# Tuning a nanobody against the phosphatase PhoE

The starting design is a 119-residue nanobody that rests all three of its binding loops (CDRs) on a patch of helices and loops in PhoE, a broad specificity phosphatase from Aquamicrobium. Every structure and binding effect described here is computed, not measured.

Target sequence: MEQKSLSQAQRLATQIPDADRVWHGPELMVLETANALGLKGEPVAALADQNFGLWAGRRLAELDPAELAAWMSDPDVAPHGGETLNDLRRRIAAFLKENLGLSGHTLAITHPAVIRAAVCEVLGAPSQAFRAVDVQPLSLTHFTSDGRRWALRMVSR

Starting nanobody: ELQLVESGGGLVQAGGSLTVSCAASGFIDDDWTMGWSRQAPGKERELVAAINSRGSTGYADTVKGRFTISRDNAKNTLYLQMNSLKPEDTAMYYCAKYDRDGNDPTTYWGQGTQVTVSG

Computed backbone of the complex, before any changes:
């Protein structure tokens, strides 16, 4: 782990609100992020990164431009054989619905694609908005539930 | 600081030809994909053609056989040669460079160049 990355995680840790529960995606990278934040949590399969199938880890020059075009224009195709954009959105929608009634504060450590999907689901935004949501590394995104609906909370410091 | 500047748009009669260009500032490493997208009034932006650093190309079905994408690496310039133009090709044409945010491709856009095909 680079010294700069550890320092960023330590600074974020001082800003994280106390949580009644900590959940994280199942991947090693998010477990390492939780550890760097000094947090112990439970793995939750629904918080996994989007499955990019055969594209995972490949360089852009290795992708077929026609498949890239299809991916960028149709949220119901997955040229890579993994999750379509709408598959991801359905998974995250189900996760949000299952947790509408949870009380207390939950910290979920996950991936930009999951956060983008959650924002789009909460706002009712079309899939074209997915890439308009910019999620920076180690950023915080805040949602509130009243038991019936989720809301995206814009937090001011 | 990536800059993409399109040029070469204009008014052309149906059946005619036009080439649009996109000058990219700076050197792009050996892992790139670039392309052209278009947006007609009241419609969503659609990808027209793409080419990667290995020379592989892809085209939308609506332009296959009529449009050709190419790149001059020495000039850092992307071209779209458009033949047999139809009124339906009227749109703002945008140059794009794709990048990755994790495993999801993302896009940087130019300002666009207008292509108008009169019937």
């Amino acid at each position: 782990m680079e010294q700069k990355s550890l320092s960023q995680a330590q600074r974020l840790a001082t800003q994280i609100p106390d949580a009644d529960r900590v959940w994280h995606g199942p991947e090693l990278m998010v477990l390492e992020t939780a550890n760097a934040l000094g947090l112990k949590g439970e793995p939750v399969a629904a918080l996994a990164d989007q499955n990019f199938g055969l594209w995972a880890g490949r360089r852009l020059a290795e992708l077929d431009p026609a498949e890239l075009a299809a991916w960028m224009s149709d949220p119901d195709v997955a040229p890579h054989g993994g999750e379509t954009l709408n598959d991801l959105r359905r998974r995250i929608a189900a996760f949000l619905k299952e947790n509408l009634g949870l009380s207390g504060h939950t910290l979920a450590i996950t991936h930009p694609a999951v956060i983008r999907a959650a924002v789009c689901e909460v706002l009712g935004a079309p899939s074209q908005a997915f890439r308009a949501v910019d999620v920076q590394p180690l950023s915080l995104t805040h949602f509130t539930s009243d038991g019936r609906r989720w809301a995206l909370r814009m937090v001011s410091r | 600081e990536l800059q993409l500047v399109e040029s070469g748009g204009g008014l052309v009669q149906a059946g005619g030809s036009l080439t649009v260009s996109c000058a990219a500032s700076g050197f792009i490493d050996d892992d790139w994909t670039m392309g052209w997208s278009r947006q007609a009034p009241g419609k969503e932006r659609e990808l027209v053609a793409a080419i990667n650093s290995r020379g592989s190309t892809g085209y939308a079905d609506t332009v296959k056989g009529r449009f050709t994408i190419s790149r001059d690496n020495a000039k850092n310039t992307l071209y779209l040669q458009m033949n047999s133009l139809k009124p339906e090709d009227t749109a703002m044409y945008y140059c794009a460079k794709y990048d990755r945010d994790g495993n999801d491709p993302t896009t940087y856009w130019g300002q666009g160049t207008q292509v108008t095909v009169s019937g």

Residues are numbered sequentially along each chain, without an antibody numbering scheme. CDR1 sits by the target's Arg59 and Leu60, and CDR2 follows the target from Ala61 to Pro65. CDR3 reaches across to target Phe52, Trp71, Arg116 and Arg131. Each candidate is made from and compared with the reference, the best design so far.

## 1. What does tyrosine in place of Ser56 do?

Ser56, in CDR2, rests against the target's Pro65. With tyrosine there, the candidate ranks lower. It has no reliably predicted pose, so contacts cannot explain the result, though the ring may be too bulky here.

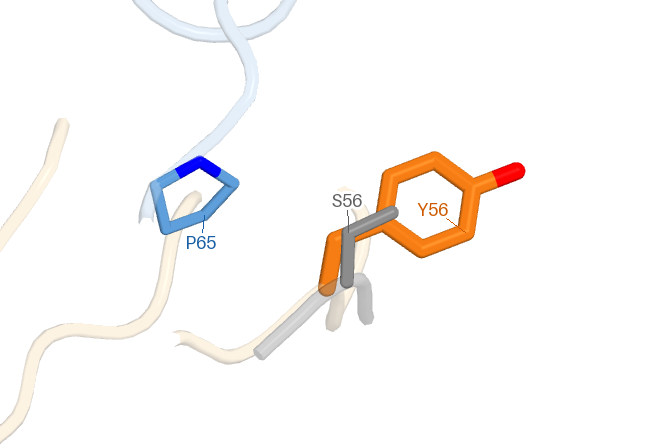
Tyrosine (orange) in place of Ser56 (gray), with the target's Pro65 in blue. In every panel, a dashed line is a polar contact in that particular model; the description keeps to bonds found in a majority of the models.

## 2. How does glycine in place of Asp101 fare?

Asp101 in CDR3 forms a salt bridge with target Arg116. Predicted affinity is about unchanged, and the reference stays. Glycine makes no lasting contact, while other contacts come and go across the interface. The bridge seems dispensable in this design, or its loss is offset.

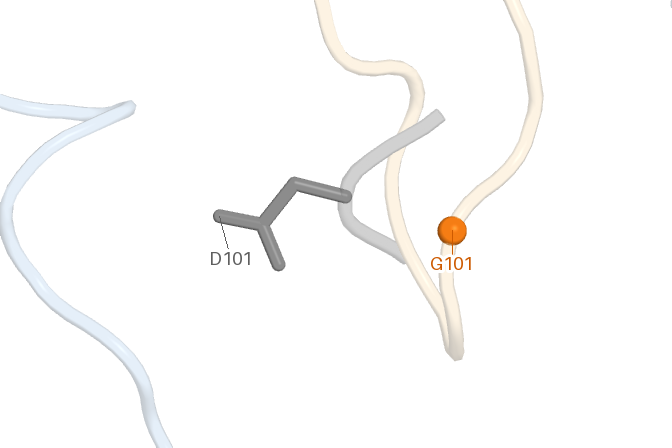
Glycine in place of Asp101, with the old binder laid onto the new pose and no target residue near enough to draw.

## 3. What comes of phenylalanine in place of Asn52?

Asn52 in CDR2 hydrogen-bonds to the target backbone at Ala61 and Leu63, and touches Ala61 and Pro65. Predicted affinity falls sharply, and no dependable pose emerges. A phenyl ring cannot make the amide's hydrogen bonds and probably crowds this stretch of backbone.

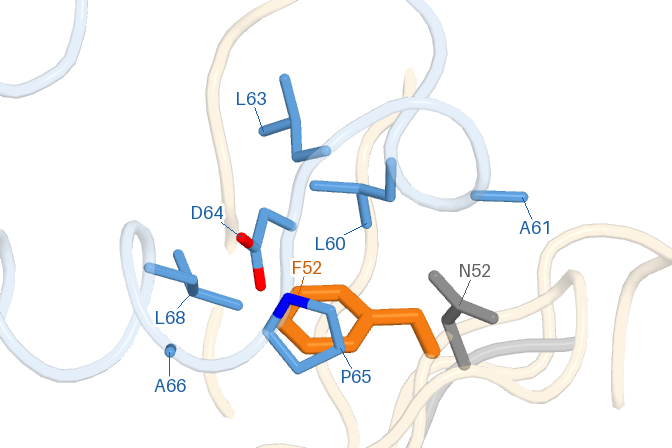
Phenylalanine in place of Asn52, laid onto the earlier pose near target Ala61, Leu63 and Pro65.

## 4. What happens with glutamate in place of Arg100?

Arg100 in CDR3 hydrogen-bonds to the backbone of target Arg58 and leans on Leu60. This candidate is expected to be a weaker binder, and its placement is uncertain. Arginine can donate hydrogen bonds to backbone carbonyls, whereas a charged glutamate cannot, which may account for the drop.

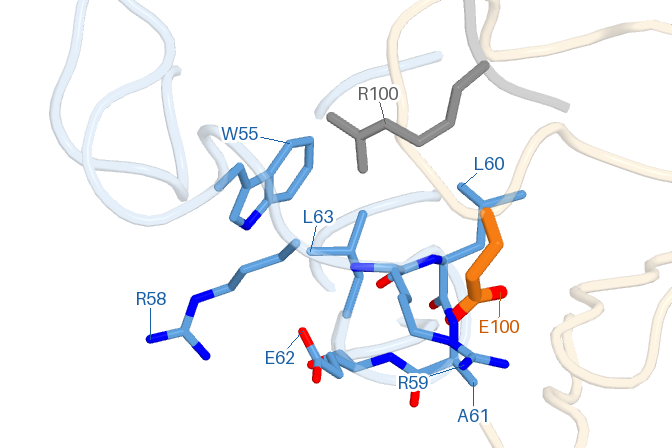
Glutamate in place of Arg100, laid onto the earlier pose near target Trp55, Arg58 and Leu60.

## 5. What does phenylalanine in place of Pro105 do?

Pro105 in CDR3 lies against target Leu68 and Trp71, and its backbone hydrogen-bonds to Arg131. Predicted affinity rises greatly, making this the new reference.

Phe105 keeps those contacts and also reaches target Phe52, Trp55 and Met72. The ring probably fills a hydrophobic pocket that proline leaves partly empty. Elsewhere, the binder's Thr33 and Ala50 settle onto target Pro65 and its Leu47 onto Ala66, while its Asp101 loses the bridge to Arg116.

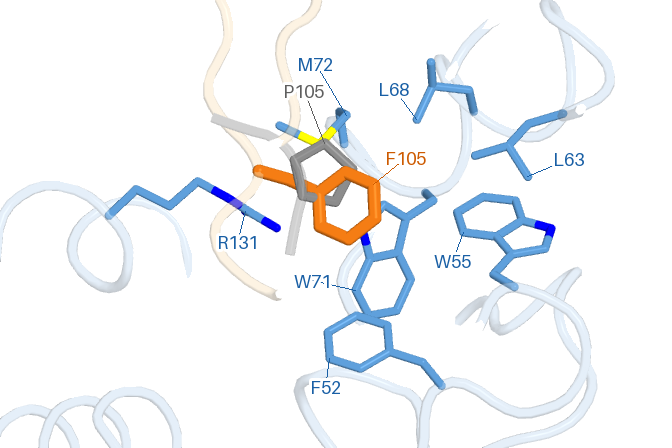
Phenylalanine in place of Pro105, among target Phe52, Trp55, Leu68, Trp71 and Met72.

## 6. How does serine in place of Arg100 compare?

In this reference, Arg100 hydrogen-bonds to the target backbone at Trp55 and Arg58. The candidate ranks lower. Serine touches target Leu60 but seems too short to make those bonds. The binder's Phe105 also loses contact with target Trp55 and Trp71, suggesting that the effect spreads along the loop.

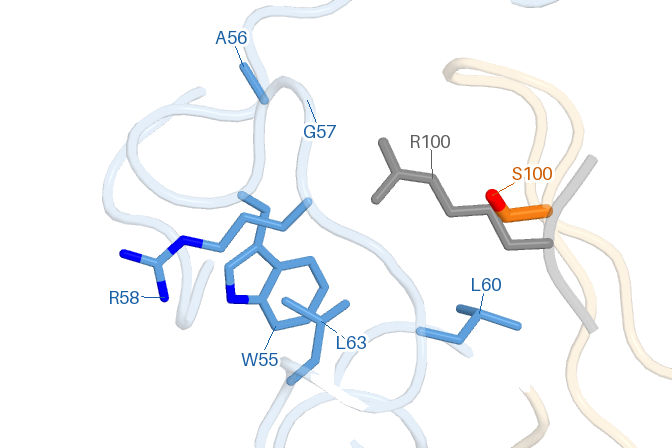
Serine in place of Arg100, near target Trp55, Arg58 and Leu60.

## 7. What about lysine in place of both Ser56 and Thr107?

Ser56 touches target Pro65, while Thr107 in CDR3 only grazes target Met72. Predicted affinity increases, and both mutations are carried forward.

Lys56 stays on Pro65 and adds a salt bridge to target Asp64. Lys107 lies against Met72, and the binder's Phe105 now meets target Leu63. The new charge pair is a plausible cause, but this candidate cannot separate the two mutations.

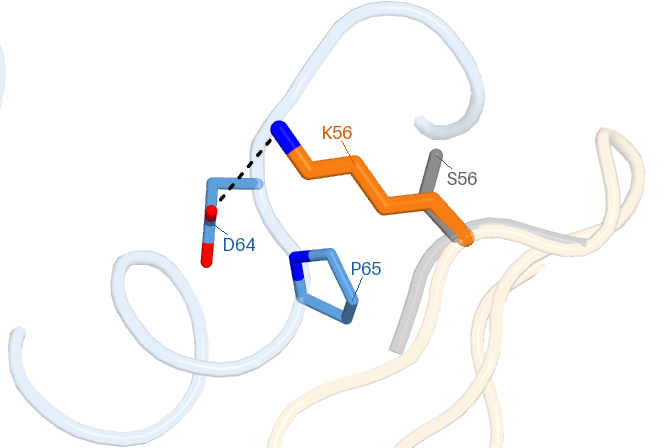
Lysine in place of Ser56, beside target Asp64 and Pro65.

## 8. What comes of tryptophan in place of Arg100?

Here Arg100 bonds to the backbone of target Arg58 and touches Leu60. The candidate is expected to be a much weaker binder.

Tryptophan nestles against target Phe52, Trp55, Leu60 and Leu63, but the backbone bond is gone. The binder's Thr33 and Ala50 also leave target Pro65, and its Leu47 leaves Ala66. The extra hydrophobic contact apparently costs both a polar anchor and the fit elsewhere.

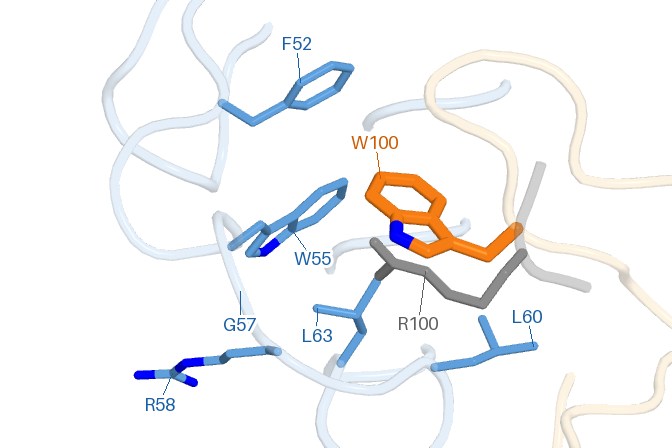
Tryptophan in place of Arg100, among target Phe52, Trp55, Arg58, Leu60 and Leu63.

## 9. How does tryptophan in place of Asp30 fare?

Asp30 in CDR1 makes a salt bridge with target Arg59. Predicted affinity decreases. Tryptophan rests against Arg59, and the binder's Lys107 gains a hydrogen bond to the backbone of target Met72. Neither seems to make up for the lost charge pair.

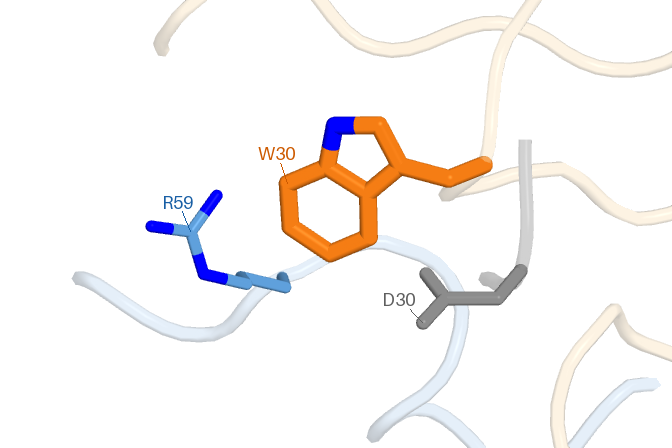
Tryptophan in place of Asp30, beside target Arg59.

## 10. What happens with histidine in place of Lys56?

Lys56 pairs with target Asp64 and lies along Pro65. Predicted affinity falls. Histidine keeps the Pro65 contact but not the salt bridge, probably because it is shorter and mostly uncharged at neutral pH.

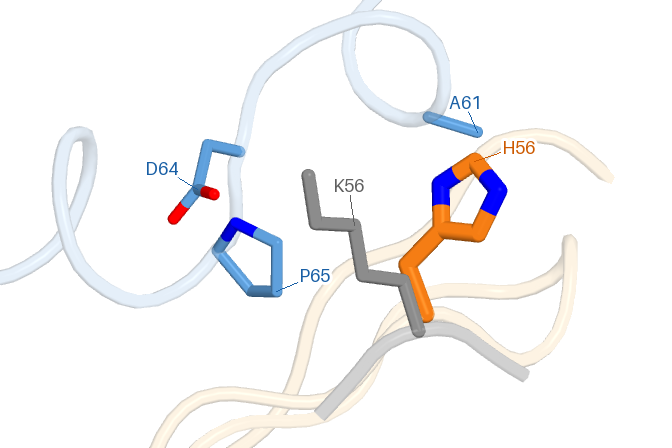
Histidine in place of Lys56, near target Ala61, Asp64 and Pro65.

## 11. What does asparagine in place of Phe105 do?

Phe105 sits among target Trp55, Leu60, Leu63, Leu68, Trp71 and Met72, with its backbone bonded to Arg131. The candidate ranks far lower and cannot be placed with confidence. A small polar amide is presumably a poor match for such an oily pocket.

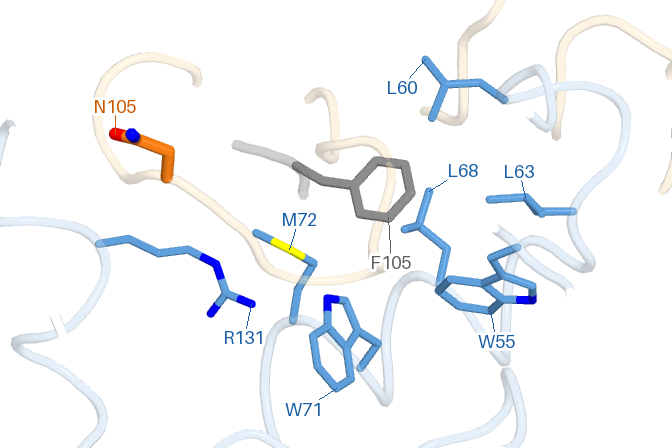
Asparagine in place of Phe105, laid onto the earlier pose among target Trp55, Leu68, Trp71 and Met72.

## 12. What about arginine in place of Thr33 and serine in place of Gly58?

Thr33 in CDR1 contacts target Pro65 and Leu68, while Gly58 in CDR2 just brushes target Pro65 and Ala66. Predicted affinity decreases steeply, and the pose is unresolved. Both mutations add bulk where room may be scarce, but either or both could be responsible.

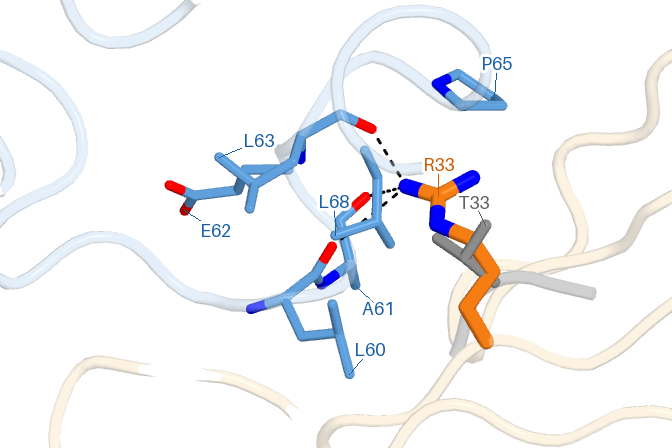
Arginine in place of Thr33, near target Leu60, Leu63, Pro65 and Leu68.

## 13. How does leucine in place of Asp104 compare?

Asp104 in CDR3 touches target Phe52, hydrogen-bonds to Trp71 and forms a salt bridge with Arg131. The result is expected to be a weaker binder.

Leucine touches only target Arg116, and the binder's Phe105 loses its backbone bond to Arg131. The carboxylate likely holds this part of the loop through polar interactions that leucine cannot supply.

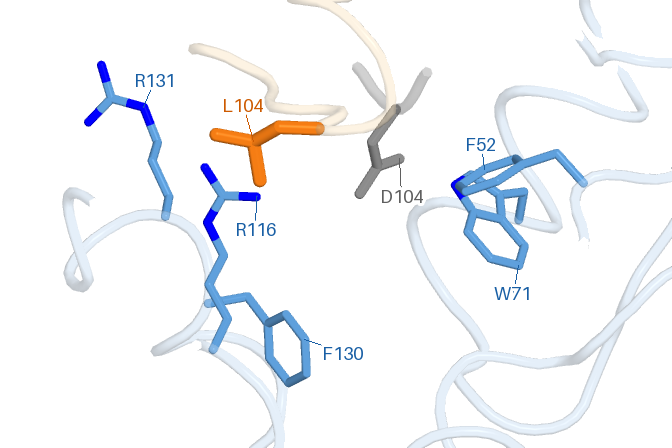
Leucine in place of Asp104, near target Phe52, Trp71, Arg116 and Arg131.

## 14. What comes of asparagine in place of Arg54?

Arg54 in CDR2 rests on target Ala61 and forms a salt bridge with Glu62. The candidate ranks higher and becomes the reference.

Asparagine gives up the bridge, stays against Ala61 and hydrogen-bonds to its backbone. The binder's Lys56 also fits more snugly against target Asp64. A short side chain bonded to backbone may be worth more here than a flexible charge pair.

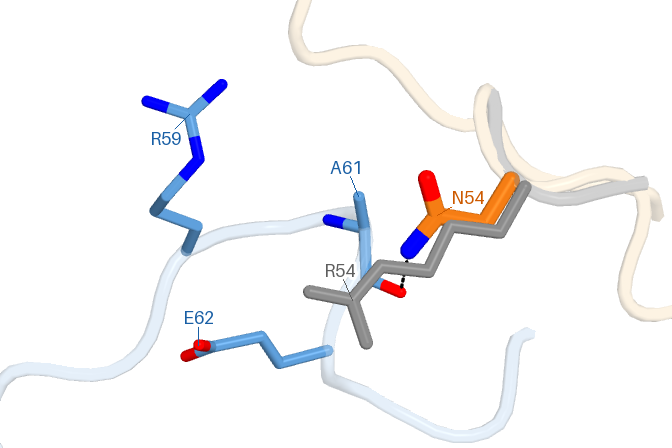
Asparagine in place of Arg54, near target Arg59, Ala61 and Glu62.

## 15. What happens with serine in place of Lys56?

Lys56 lies against target Asp64 and Pro65, salt-bridged to the former. Restoring the original serine makes predicted affinity fall sharply.

Serine scarcely reaches Pro65, and the bridge disappears. CDR3 contacts shift too: the binder's Asp104 leaves target Phe52 and Trp71 and takes over the Arg116 bridge from binder Asp101. Since Lys107 is still present, Lys56 evidently matters in its own right, while the contribution of Lys107 remains unknown.

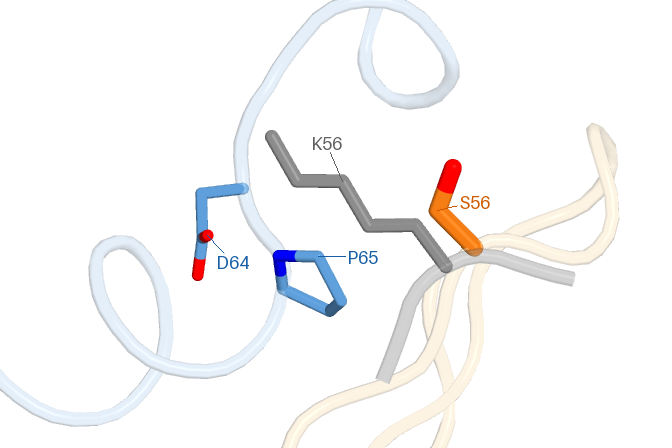
Serine in place of Lys56, beside target Asp64 and Pro65.

## What PhoE wants from a binder

The best design is candidate 14, carrying Asn54, Lys56, Phe105 and Lys107. It ranks far higher than the start, and its interface is predicted with confidence.

Final nanobody: ELQLVESGGGLVQAGGSLTVSCAASGFIDDDWTMGWSRQAPGKERELVAAINSNGKTGYADTVKGRFTISRDNAKNTLYLQMNSLKPEDTAMYYCAKYDRDGNDFTKYWGQGTQVTVSG

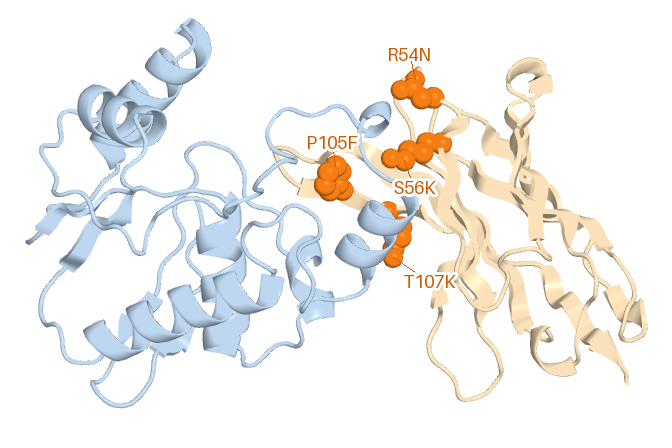
The final complex, with the target pale blue, the binder pale orange and side chains that differ from the start as orange spheres.

The predictions favor a hydrophobic ring at binder position 105, where phenylalanine fills the pocket lined by target Trp55, Leu60, Leu63, Leu68, Trp71 and Met72. Around it, they favor particular charge pairs: binder Lys56 with target Asp64, binder Asp30 with target Arg59, and binder Asp104 with target Arg131. They also favor side chains that hydrogen-bond to the target's backbone, namely the binder's Asn52, Asn54 and Arg100. Salt bridges are not all equal, since the one from binder position 101 appears optional and the one from 54 can be traded for a backbone bond.

The predictions argue against a small polar residue at binder position 105, hydrophobic replacements at 30, 52, 100 or 104, and serine or glutamate at 100. At 56, they favor a long, positively charged side chain over serine, histidine or tyrosine.